Biochemist: The target is small ribosomal subunit protein bS6 from Azobacteroides pseudotrichonymphae genomovar. CFP2: MNNYEAVFILTPVLSDEQVKETVNKFKDILIAEEAEIINEENWGLRKLSYPIQRKTTGFYFLLEFKSDSTIISKLETQFRRDEKVLRFLTFRQNKVFMEYALKRRNKLKETK

The starting minibinder is: GPSVLDKIAEKAEELYREKGASEEELFIFIIEAYAEYYQKNKAEFSSGDFVRLFLRVIELFKQ

This is the structural model for those sequences.
């Protein structure tokens, strides 16, 4: 079991309900593979650093989860096959990154 | 010459020092830059390389 983070960017031309459905699909894939979802962060609509598929904004989502390494290729395949996903990155967290992720979670709770 | 990963880190450091990029803006930048690199070189992807890149950049915010 390892700690992972998946960051993915959804096309801005989705309704709030379509965004929810898409995120839930990826969460359901993780749960079906017996991953433990540790955290979900909705970063909202953000300007992209450069255009992707002619889009200049996208919905940013982040999932932190614990799982066997074997499910990562399945998750990435599902990201690649979903036309609503403009870009994604999955990576294994090490101890130092997990400390940063905790700080990030706490910082988001403090804003507002 | 410097690797693509070194170039990404150098650009992130430049954005921080010259443009005052926030931690969130730098995180977004390196995600997008590394994802583009990964898509072009997918057989050579390394989670460890990405984490080292990110932690190098985040050190800019530690005093």
């Amino acid at each position: 079991m390892n700690n992972y983070e998946a960051v993915f960017i959804l096309t801005p031309v989705l309704s709030d309900e379509q965004v929810k459905e898409t995120v839930n699909k990826f969460k359901d894939i993780l749960i079906a593979e017996e991953a433990e979802i540790i955290n979900e962060e909705n970063w909202g609509l953000r300007k992209l650093s450069y255009p992707i598929q002619r889009k200049t904004t996208g919905f940013y989502f982040l999932l932190e989860f614990k799982s066997d390494s074997t499910i990562i290729s399945k998750l990435e395949t599902q990201f690649r096959r979903d036309e609503k996903v403009l870009r994604f990155l999955t990576f294994r967290q090490n101890k130092v990154f997990m400390e940063y992720a905790l700080k990030r979670r706490n910082k988001l709770k403090e804003t507002k | 010459g410097p690797s693509v990963l070194d170039k990404i880190a150098e650009k992130a450091e430049e954005l921080y020092r010259e443009k005052g990029a926030s931690e969130e803006e730098l995180f977004i930048f390196i995600i997008e830059a590394y994802a583009e690199y990964y898509q072009k070189n997918k057989a050579e992807f390394s989670s460890g390389d990405f984490v080292r890149l990110f932690l190098r950049v985040i050190e800019l915010f530690k005093q």

Structural biologist: All structures and outcomes here are computed predictions, not measurements.

Biochemist: The binder's Phe50, in helix 3, rests against target Leu89 and Phe91. Is Phe50Tyr harmful or helpful to the complex?

Structural biologist: Harmful, by prediction, so the starting design remains the parent, the one we build on. The mutant cannot be placed reliably, but a hydroxyl may be hard to bury against these nonpolar residues.

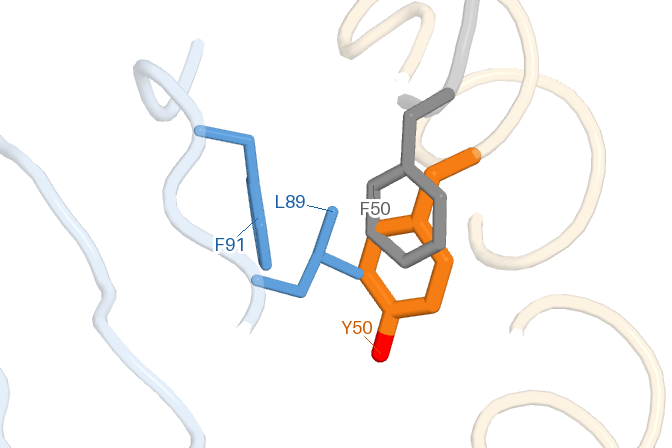
Phe50Tyr, with the old side chain gray, the new one orange, and target Leu89 and Phe91 blue. These views use one predicted model apiece and draw its polar contacts as dashes; the description keeps to bonds found in a majority of the models.

Biochemist: In binder helix 2, Glu23 contacts target Tyr100 and Lys107, Glu24 touches Trp43, and Ile31 touches Val7. With Glu23Pro, Glu24Ile and Ile31Val, does it bind less or more avidly?

Structural biologist: Less avidly, the prediction says, with no dependable pose. Proline would forfeit Glu23's hydrogen bond and salt bridge, though no single mutation can be blamed.

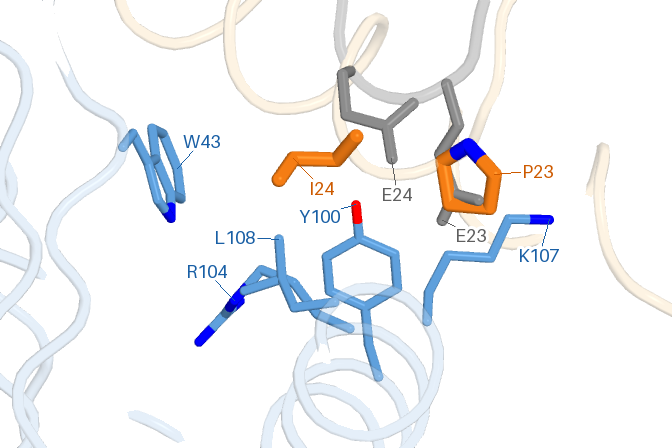
Glu24Ile and Glu23Pro near target Trp43, Tyr100 and Lys107.

Biochemist: Binder Tyr34 touches target Leu89, and Phe54 lies against target Phe97 and Tyr100. Which way does affinity move with Tyr34Glu and Phe54Leu?

Structural biologist: Downward, as modelled, and the binding mode is uncertain. Removing both rings probably costs hydrophobic packing.

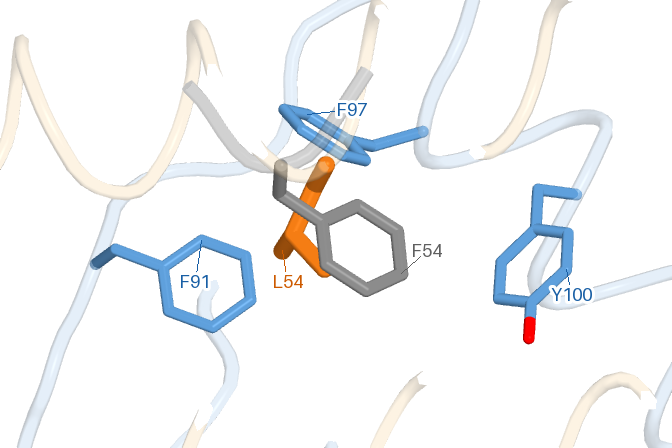
Phe54Leu with target Phe91, Phe97 and Tyr100.

Biochemist: Binder Ile28 sits against target Trp43, Arg46 and Tyr60. Suppose Ile28Glu were introduced. What would happen to binding?

Structural biologist: It is predicted to weaken. No trustworthy pose emerges, but partly burying a carboxylate may cost more than the nearby arginine repays.

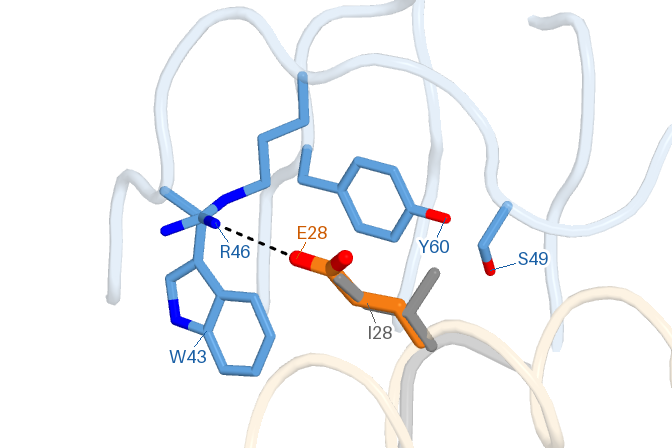
Ile28Glu among target Trp43, Arg46 and Tyr60.

Biochemist: Binder Val51 touches target Phe91 and Phe97. Does Val51Gln harm or help?

Structural biologist: Neither; it is predicted to be roughly neutral, and the parent stays. Glutamine keeps Phe97, loses Phe91 and hydrogen-bonds to target Asn94, perhaps an even trade.

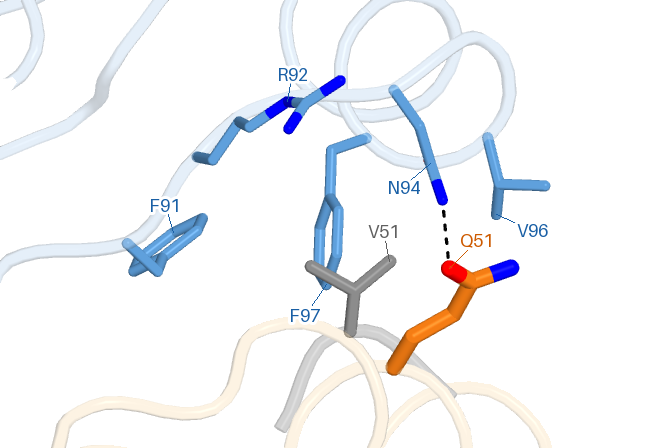
Val51Gln beside target Phe91, Asn94 and Phe97.

Biochemist: A helical turn along, binder Leu55 meets target Val96 and Phe97. Does the Leu55Gln mutant bind less or more avidly than the parent?

Structural biologist: About equally, by prediction, so leucine stays. The mutant's placement is doubtful, so I cannot say how glutamine is accommodated.

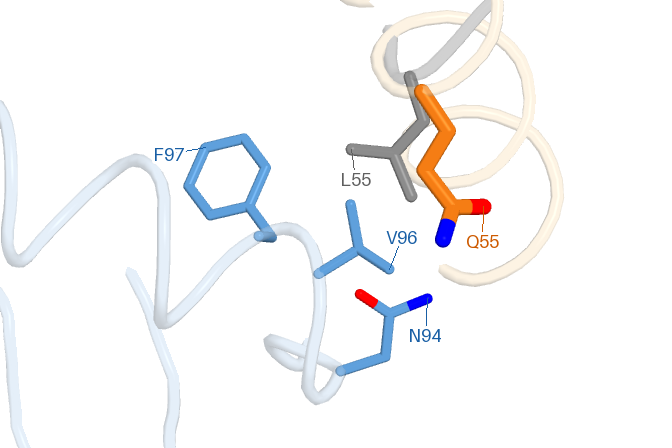
Leu55Gln near target Asn94, Val96 and Phe97.

Biochemist: Back to binder Ile28, against target Trp43, Arg46 and Tyr60. Which direction does affinity move with Ile28Gln?

Structural biologist: Sharply upward in the prediction, and this becomes the parent. Gln28 still lies against Arg46 and Tyr60, but now hydrogen-bonds to Arg46 and the backbone of target Lys47, while its own backbone bonds to Tyr60. Binder Glu32 also gains contact with target Ile9. An amide both donates and accepts hydrogen bonds without carrying a charge, which may explain why it suits this site when glutamate does not.

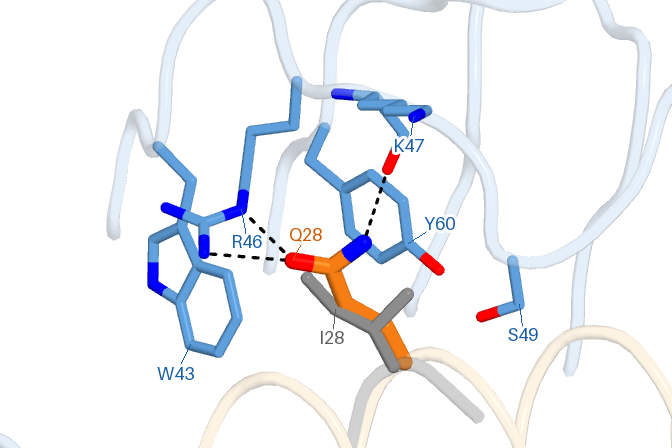
Ile28Gln among target Trp43, Arg46, Lys47 and Tyr60.

Biochemist: Binder Leu55 still touches target Val96 and Phe97. What would Leu55Val do to binding?

Structural biologist: It is expected to weaken it. Valine reaches only Val96, and binder Val51 also loses Phe97, although binder Phe27 picks it up. The shorter side chain probably covers this target helix less well.

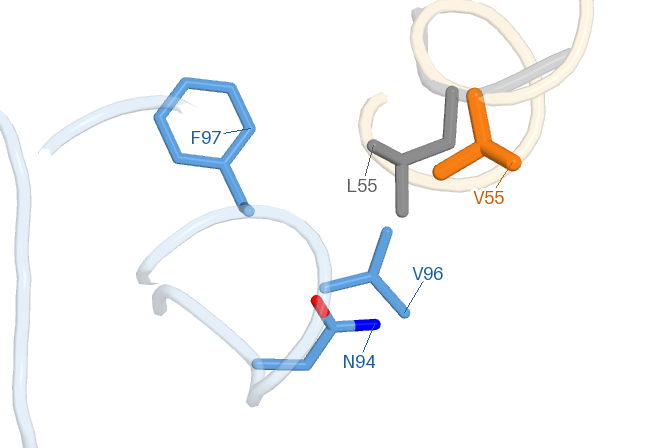
Leu55Val beside target Val96 and Phe97.

Biochemist: Binder Lys7 has no lasting target contact, Gln28 bonds to target Arg46, Lys47 and Tyr60, and Val51 touches target Phe91 and Phe97. Are Lys7Glu, Gln28Ile and Val51Thr together harmful or helpful?

Structural biologist: Very harmful, as computed. Ile28 makes no hydrogen bonds there, Thr51 loses Phe91, and binder Phe27 leaves target Val7 and Leu62. Undoing the glutamine probably matters, given its effect alone, but the others may contribute.

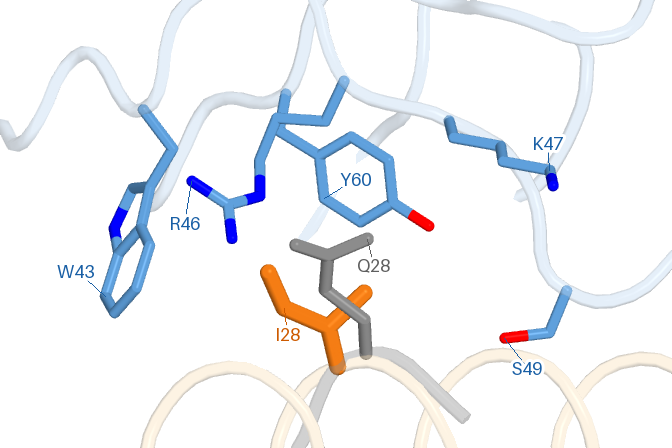
Gln28Ile among target Trp43, Arg46, Lys47 and Tyr60.

Biochemist: Leu55Lys puts a charge where the binder's leucine meets target Val96 and Phe97. Is binding less or more avid?

Structural biologist: Less avid, in the prediction. Lysine keeps Val96 but loses Phe97, as valine does, and binder Gln28 no longer lies against target Arg46. Losing Phe97 may be the shared cost, though glutamine's neutral result in the earlier parent argues against a strict need for a hydrophobe.

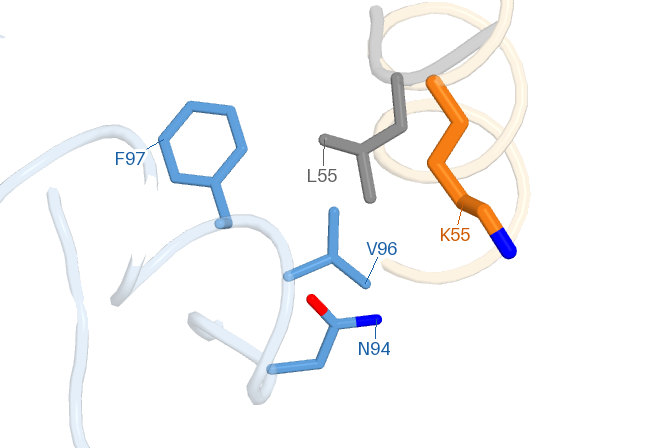
Leu55Lys near target Asn94, Val96 and Phe97.

Biochemist: Binder Phe27 contacts target Val7, Trp43 and Leu62. Glu32 nestles against the target's Leu48 to Ile52 loop, hydrogen-bonding to Ser49 and Tyr60, and Phe54 meets target Phe97 and Tyr100. Where does affinity go with Phe27Tyr, Glu32Val and Phe54Tyr?

Structural biologist: Steeply downward, as modelled, without a credible pose. Valine cannot make glutamate's side-chain hydrogen bonds, and the added hydroxyls may suit their nonpolar surroundings poorly. I cannot separate those effects.

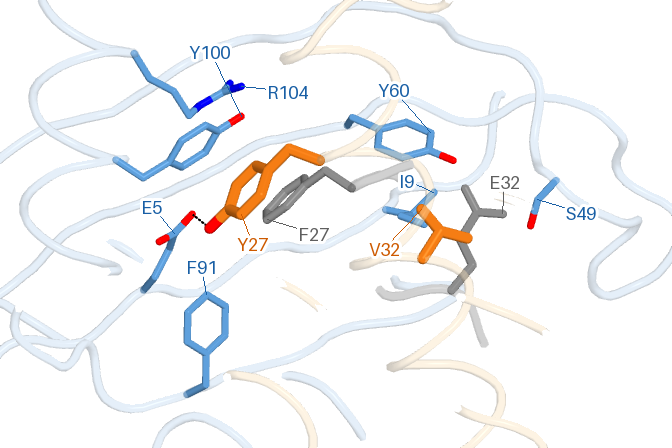
Glu32Val and Phe27Tyr with target Ile9, Ser49, Tyr60 and Tyr100.

Biochemist: Binder Glu36 hydrogen-bonds to target Tyr50 and touches Arg87. Suppose Glu36Leu were introduced?

Structural biologist: Predicted binding would weaken greatly. The geometry is unresolved, but leucine offers neither that hydrogen bond nor a charge to complement the arginine, which probably explains the loss.

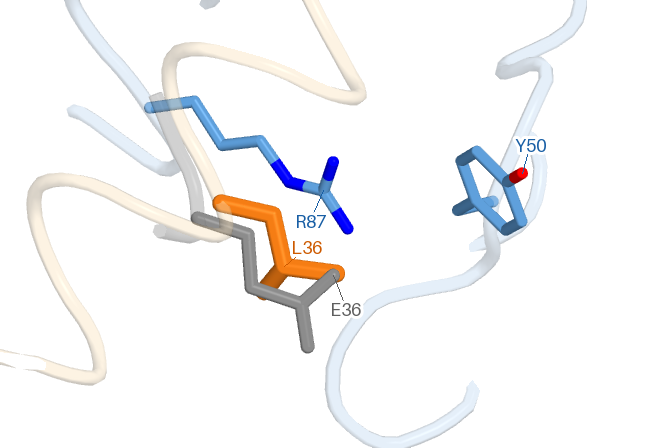
Glu36Leu beside target Tyr50 and Arg87.

Biochemist: Binder Gln28 bonds to target Arg46, Lys47 and Tyr60, while Phe29 touches target Ser49 and bonds to it through its own backbone. Do Gln28Lys and Phe29Tyr harm or help?

Structural biologist: They are predicted to do great harm, and no reliable arrangement appears. Lysine would replace the amide with a positive charge beside Arg46, a plausible cause, though the pair does not isolate it.

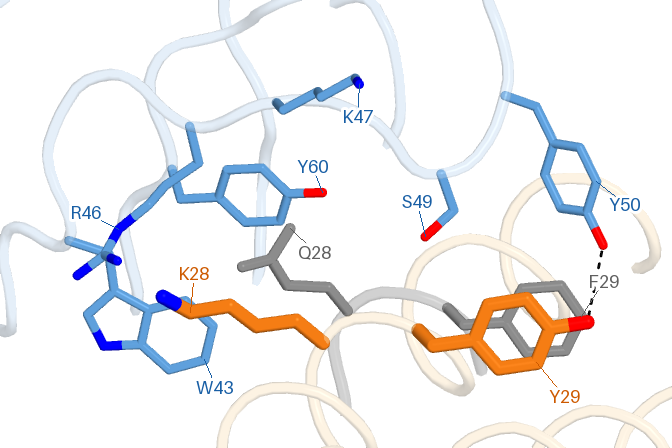
Gln28Lys and Phe29Tyr near target Arg46, Lys47, Ser49 and Tyr50.

Biochemist: Binder Glu32 bonds to target Ser49 and Tyr60, and Phe50 covers target Leu89 and Phe91. Does the mutant with Glu32Gln and Phe50Leu bind less or more avidly?

Structural biologist: Far less avidly, by prediction. Gln32 holds the target loop's backbone but loses the bonds to the Ser49 and Tyr60 side chains. Leu50 exchanges Leu89 for target Phe97, and binder Phe27 loses target Val7 and Trp43. Either mutation could be unsettling the interface.

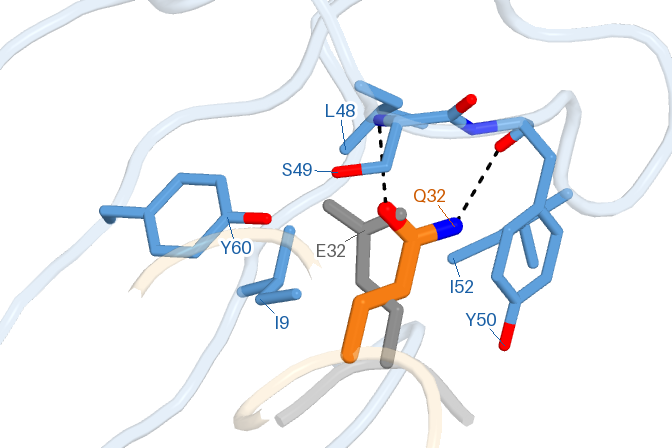
Glu32Gln with target Leu48, Ser49, Tyr50 and Tyr60.

Biochemist: Binder Phe27 lies on target Val7, Trp43 and Leu62, and Ser47, in a binder loop, touches target Phe91 and Arg92. Which way does affinity move with Phe27Ser and Ser47Tyr?

Structural biologist: Far downward in the prediction, with the placement unclear. Serine would probably leave a hydrophobic patch uncovered, and tyrosine may crowd the loop.

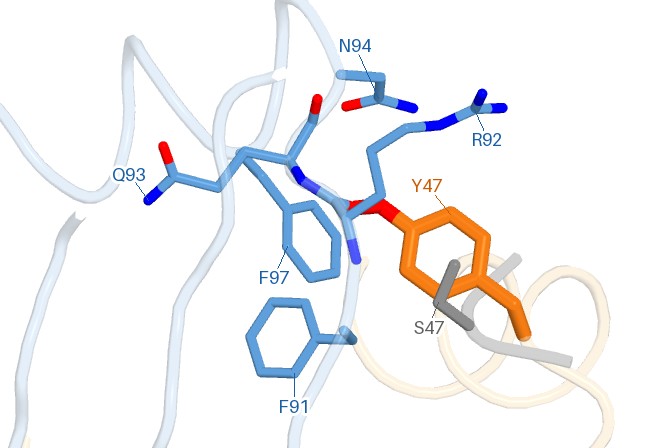
Ser47Tyr near target Phe91, Arg92 and Asn94.

Biochemist: Binder Phe29 contacts target Ser49, and Val51 contacts target Phe91 and Phe97. What would happen with Phe29Gln and Val51Gln?

Structural biologist: Binding is expected to weaken greatly, and there is no firm pose to inspect. Val51Gln alone is neutral in the earlier parent, so suspicion falls on losing the ring at 29, or on the combination.

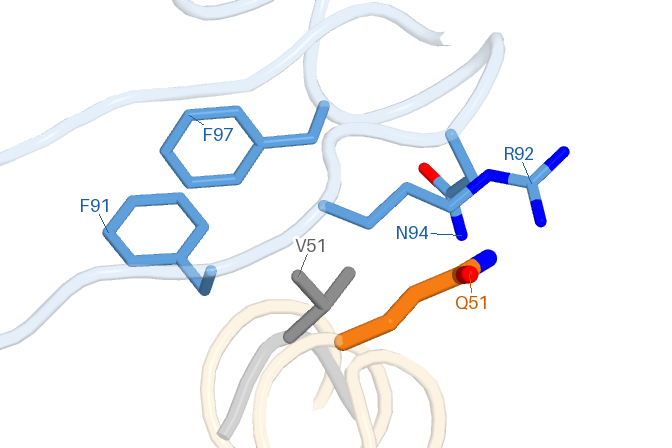
Val51Gln laid onto the earlier design's pose, near target Phe91, Asn94 and Phe97.

Biochemist: Binder Glu24 touches target Trp43 and forms a salt bridge with Arg46, while Phe29 meets target Ser49. Are Glu24Asp and Phe29Tyr harmful or helpful?

Structural biologist: Helpful, as predicted, and both enter the parent. Asp24 keeps Trp43 and pairs with target Lys107 instead, Tyr29 also reaches target Tyr50, and binder Glu36 gains a salt bridge with target Arg87. Either mutation may be responsible. Tyr29's acceptance here also points toward Lys28 as the trouble in their earlier pairing.

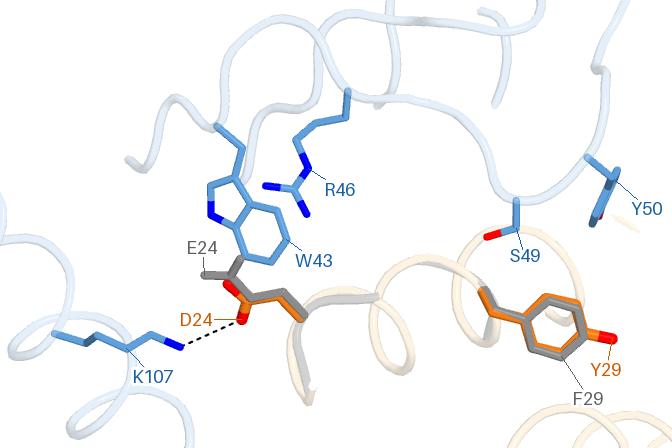
Glu24Asp and Phe29Tyr with target Trp43, Ser49, Tyr50 and Lys107.

Biochemist: Binder Ile31 contacts target Val7 and Leu89, Tyr38 grazes target Glu76 and Leu89, and Ile58 now has no persistent contact. With Ile31Val, Tyr38Lys and Ile58Ala, is binding less or more avid?

Structural biologist: More avid, as computed, and all three carry forward. Val31 keeps the same partners, Lys38 only skims target Glu76, Leu89 and Thr90, and Ala58 makes no steady contact. Lysine might favor the nearby glutamate, but the contacts do not explain the gain.

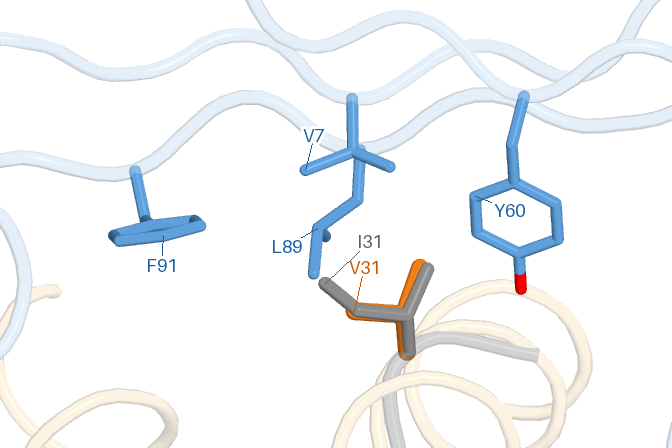
Ile31Val beside target Val7 and Leu89.

Biochemist: Binder Phe27 covers target Val7, Trp43 and Leu62, Glu36 bonds to target Tyr50 and Arg87, and Phe54 meets target Phe97 and Tyr100. Where does affinity go with Phe27Gln, Glu36Gln and Phe54Asn?

Structural biologist: Sharply downward, by prediction, so the parent stays. No convincing pose forms, plausibly because both aromatic rings and a salt bridge disappear together.

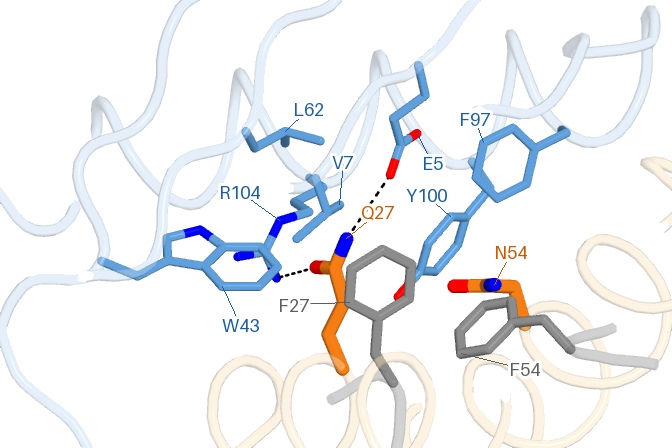
Phe27Gln and Phe54Asn near target Val7, Trp43, Phe97 and Tyr100.

Biochemist: Which design is best overall?

Structural biologist: The one carrying Glu24Asp, Ile28Gln, Phe29Tyr, Ile31Val, Tyr38Lys and Ile58Ala. Its interface is confidently modelled, and its predicted binding is far better than the starting design's.

Its sequence is: GPSVLDKIAEKAEELYREKGASEDELFQYIVEAYAEYKQKNKAEFSSGDFVRLFLRVAELFKQ

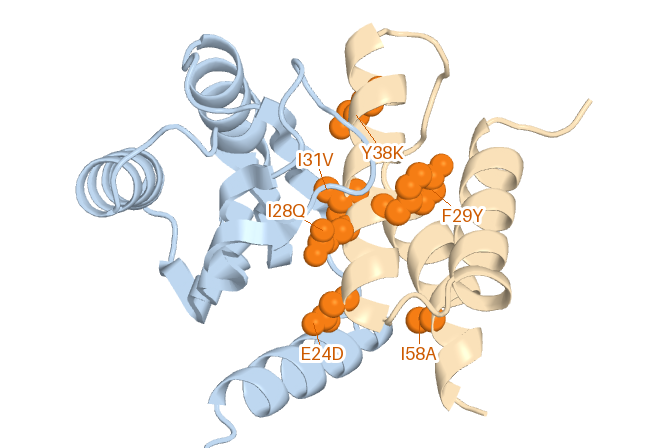
The final complex, with the target pale blue, the binder pale orange, and side chains that differ from the start as orange spheres.

Biochemist: What does this target want from a binder?

Structural biologist: The predictions favor well-matched polar groups along binder helix 2. The clearest is glutamine at 28, bonding to target Arg46 and the Lys47 backbone. They also favor glutamate at 36 for target Tyr50 and Arg87 and, judging from combined mutations, glutamate at 32 for target Ser49 and Tyr60. Aspartate at 24 and an aromatic ring at 29 fit too, though neither is isolated.

The favored nonpolar surface has Phe27 over target Val7, Trp43 and Leu62, Val31 and Tyr34 against target Leu89, and Phe50 on target Leu89 and Phe91. Binder Val51, Phe54 and Leu55 gather around target Phe97, with some latitude at 51.

The predictions disfavor a charge at 28, leucine at 36, a hydroxyl on the ring at 50, and valine or lysine at 55. Every combination that replaces Phe27 or Phe54 also fares worse, so they favor keeping both rings as they are.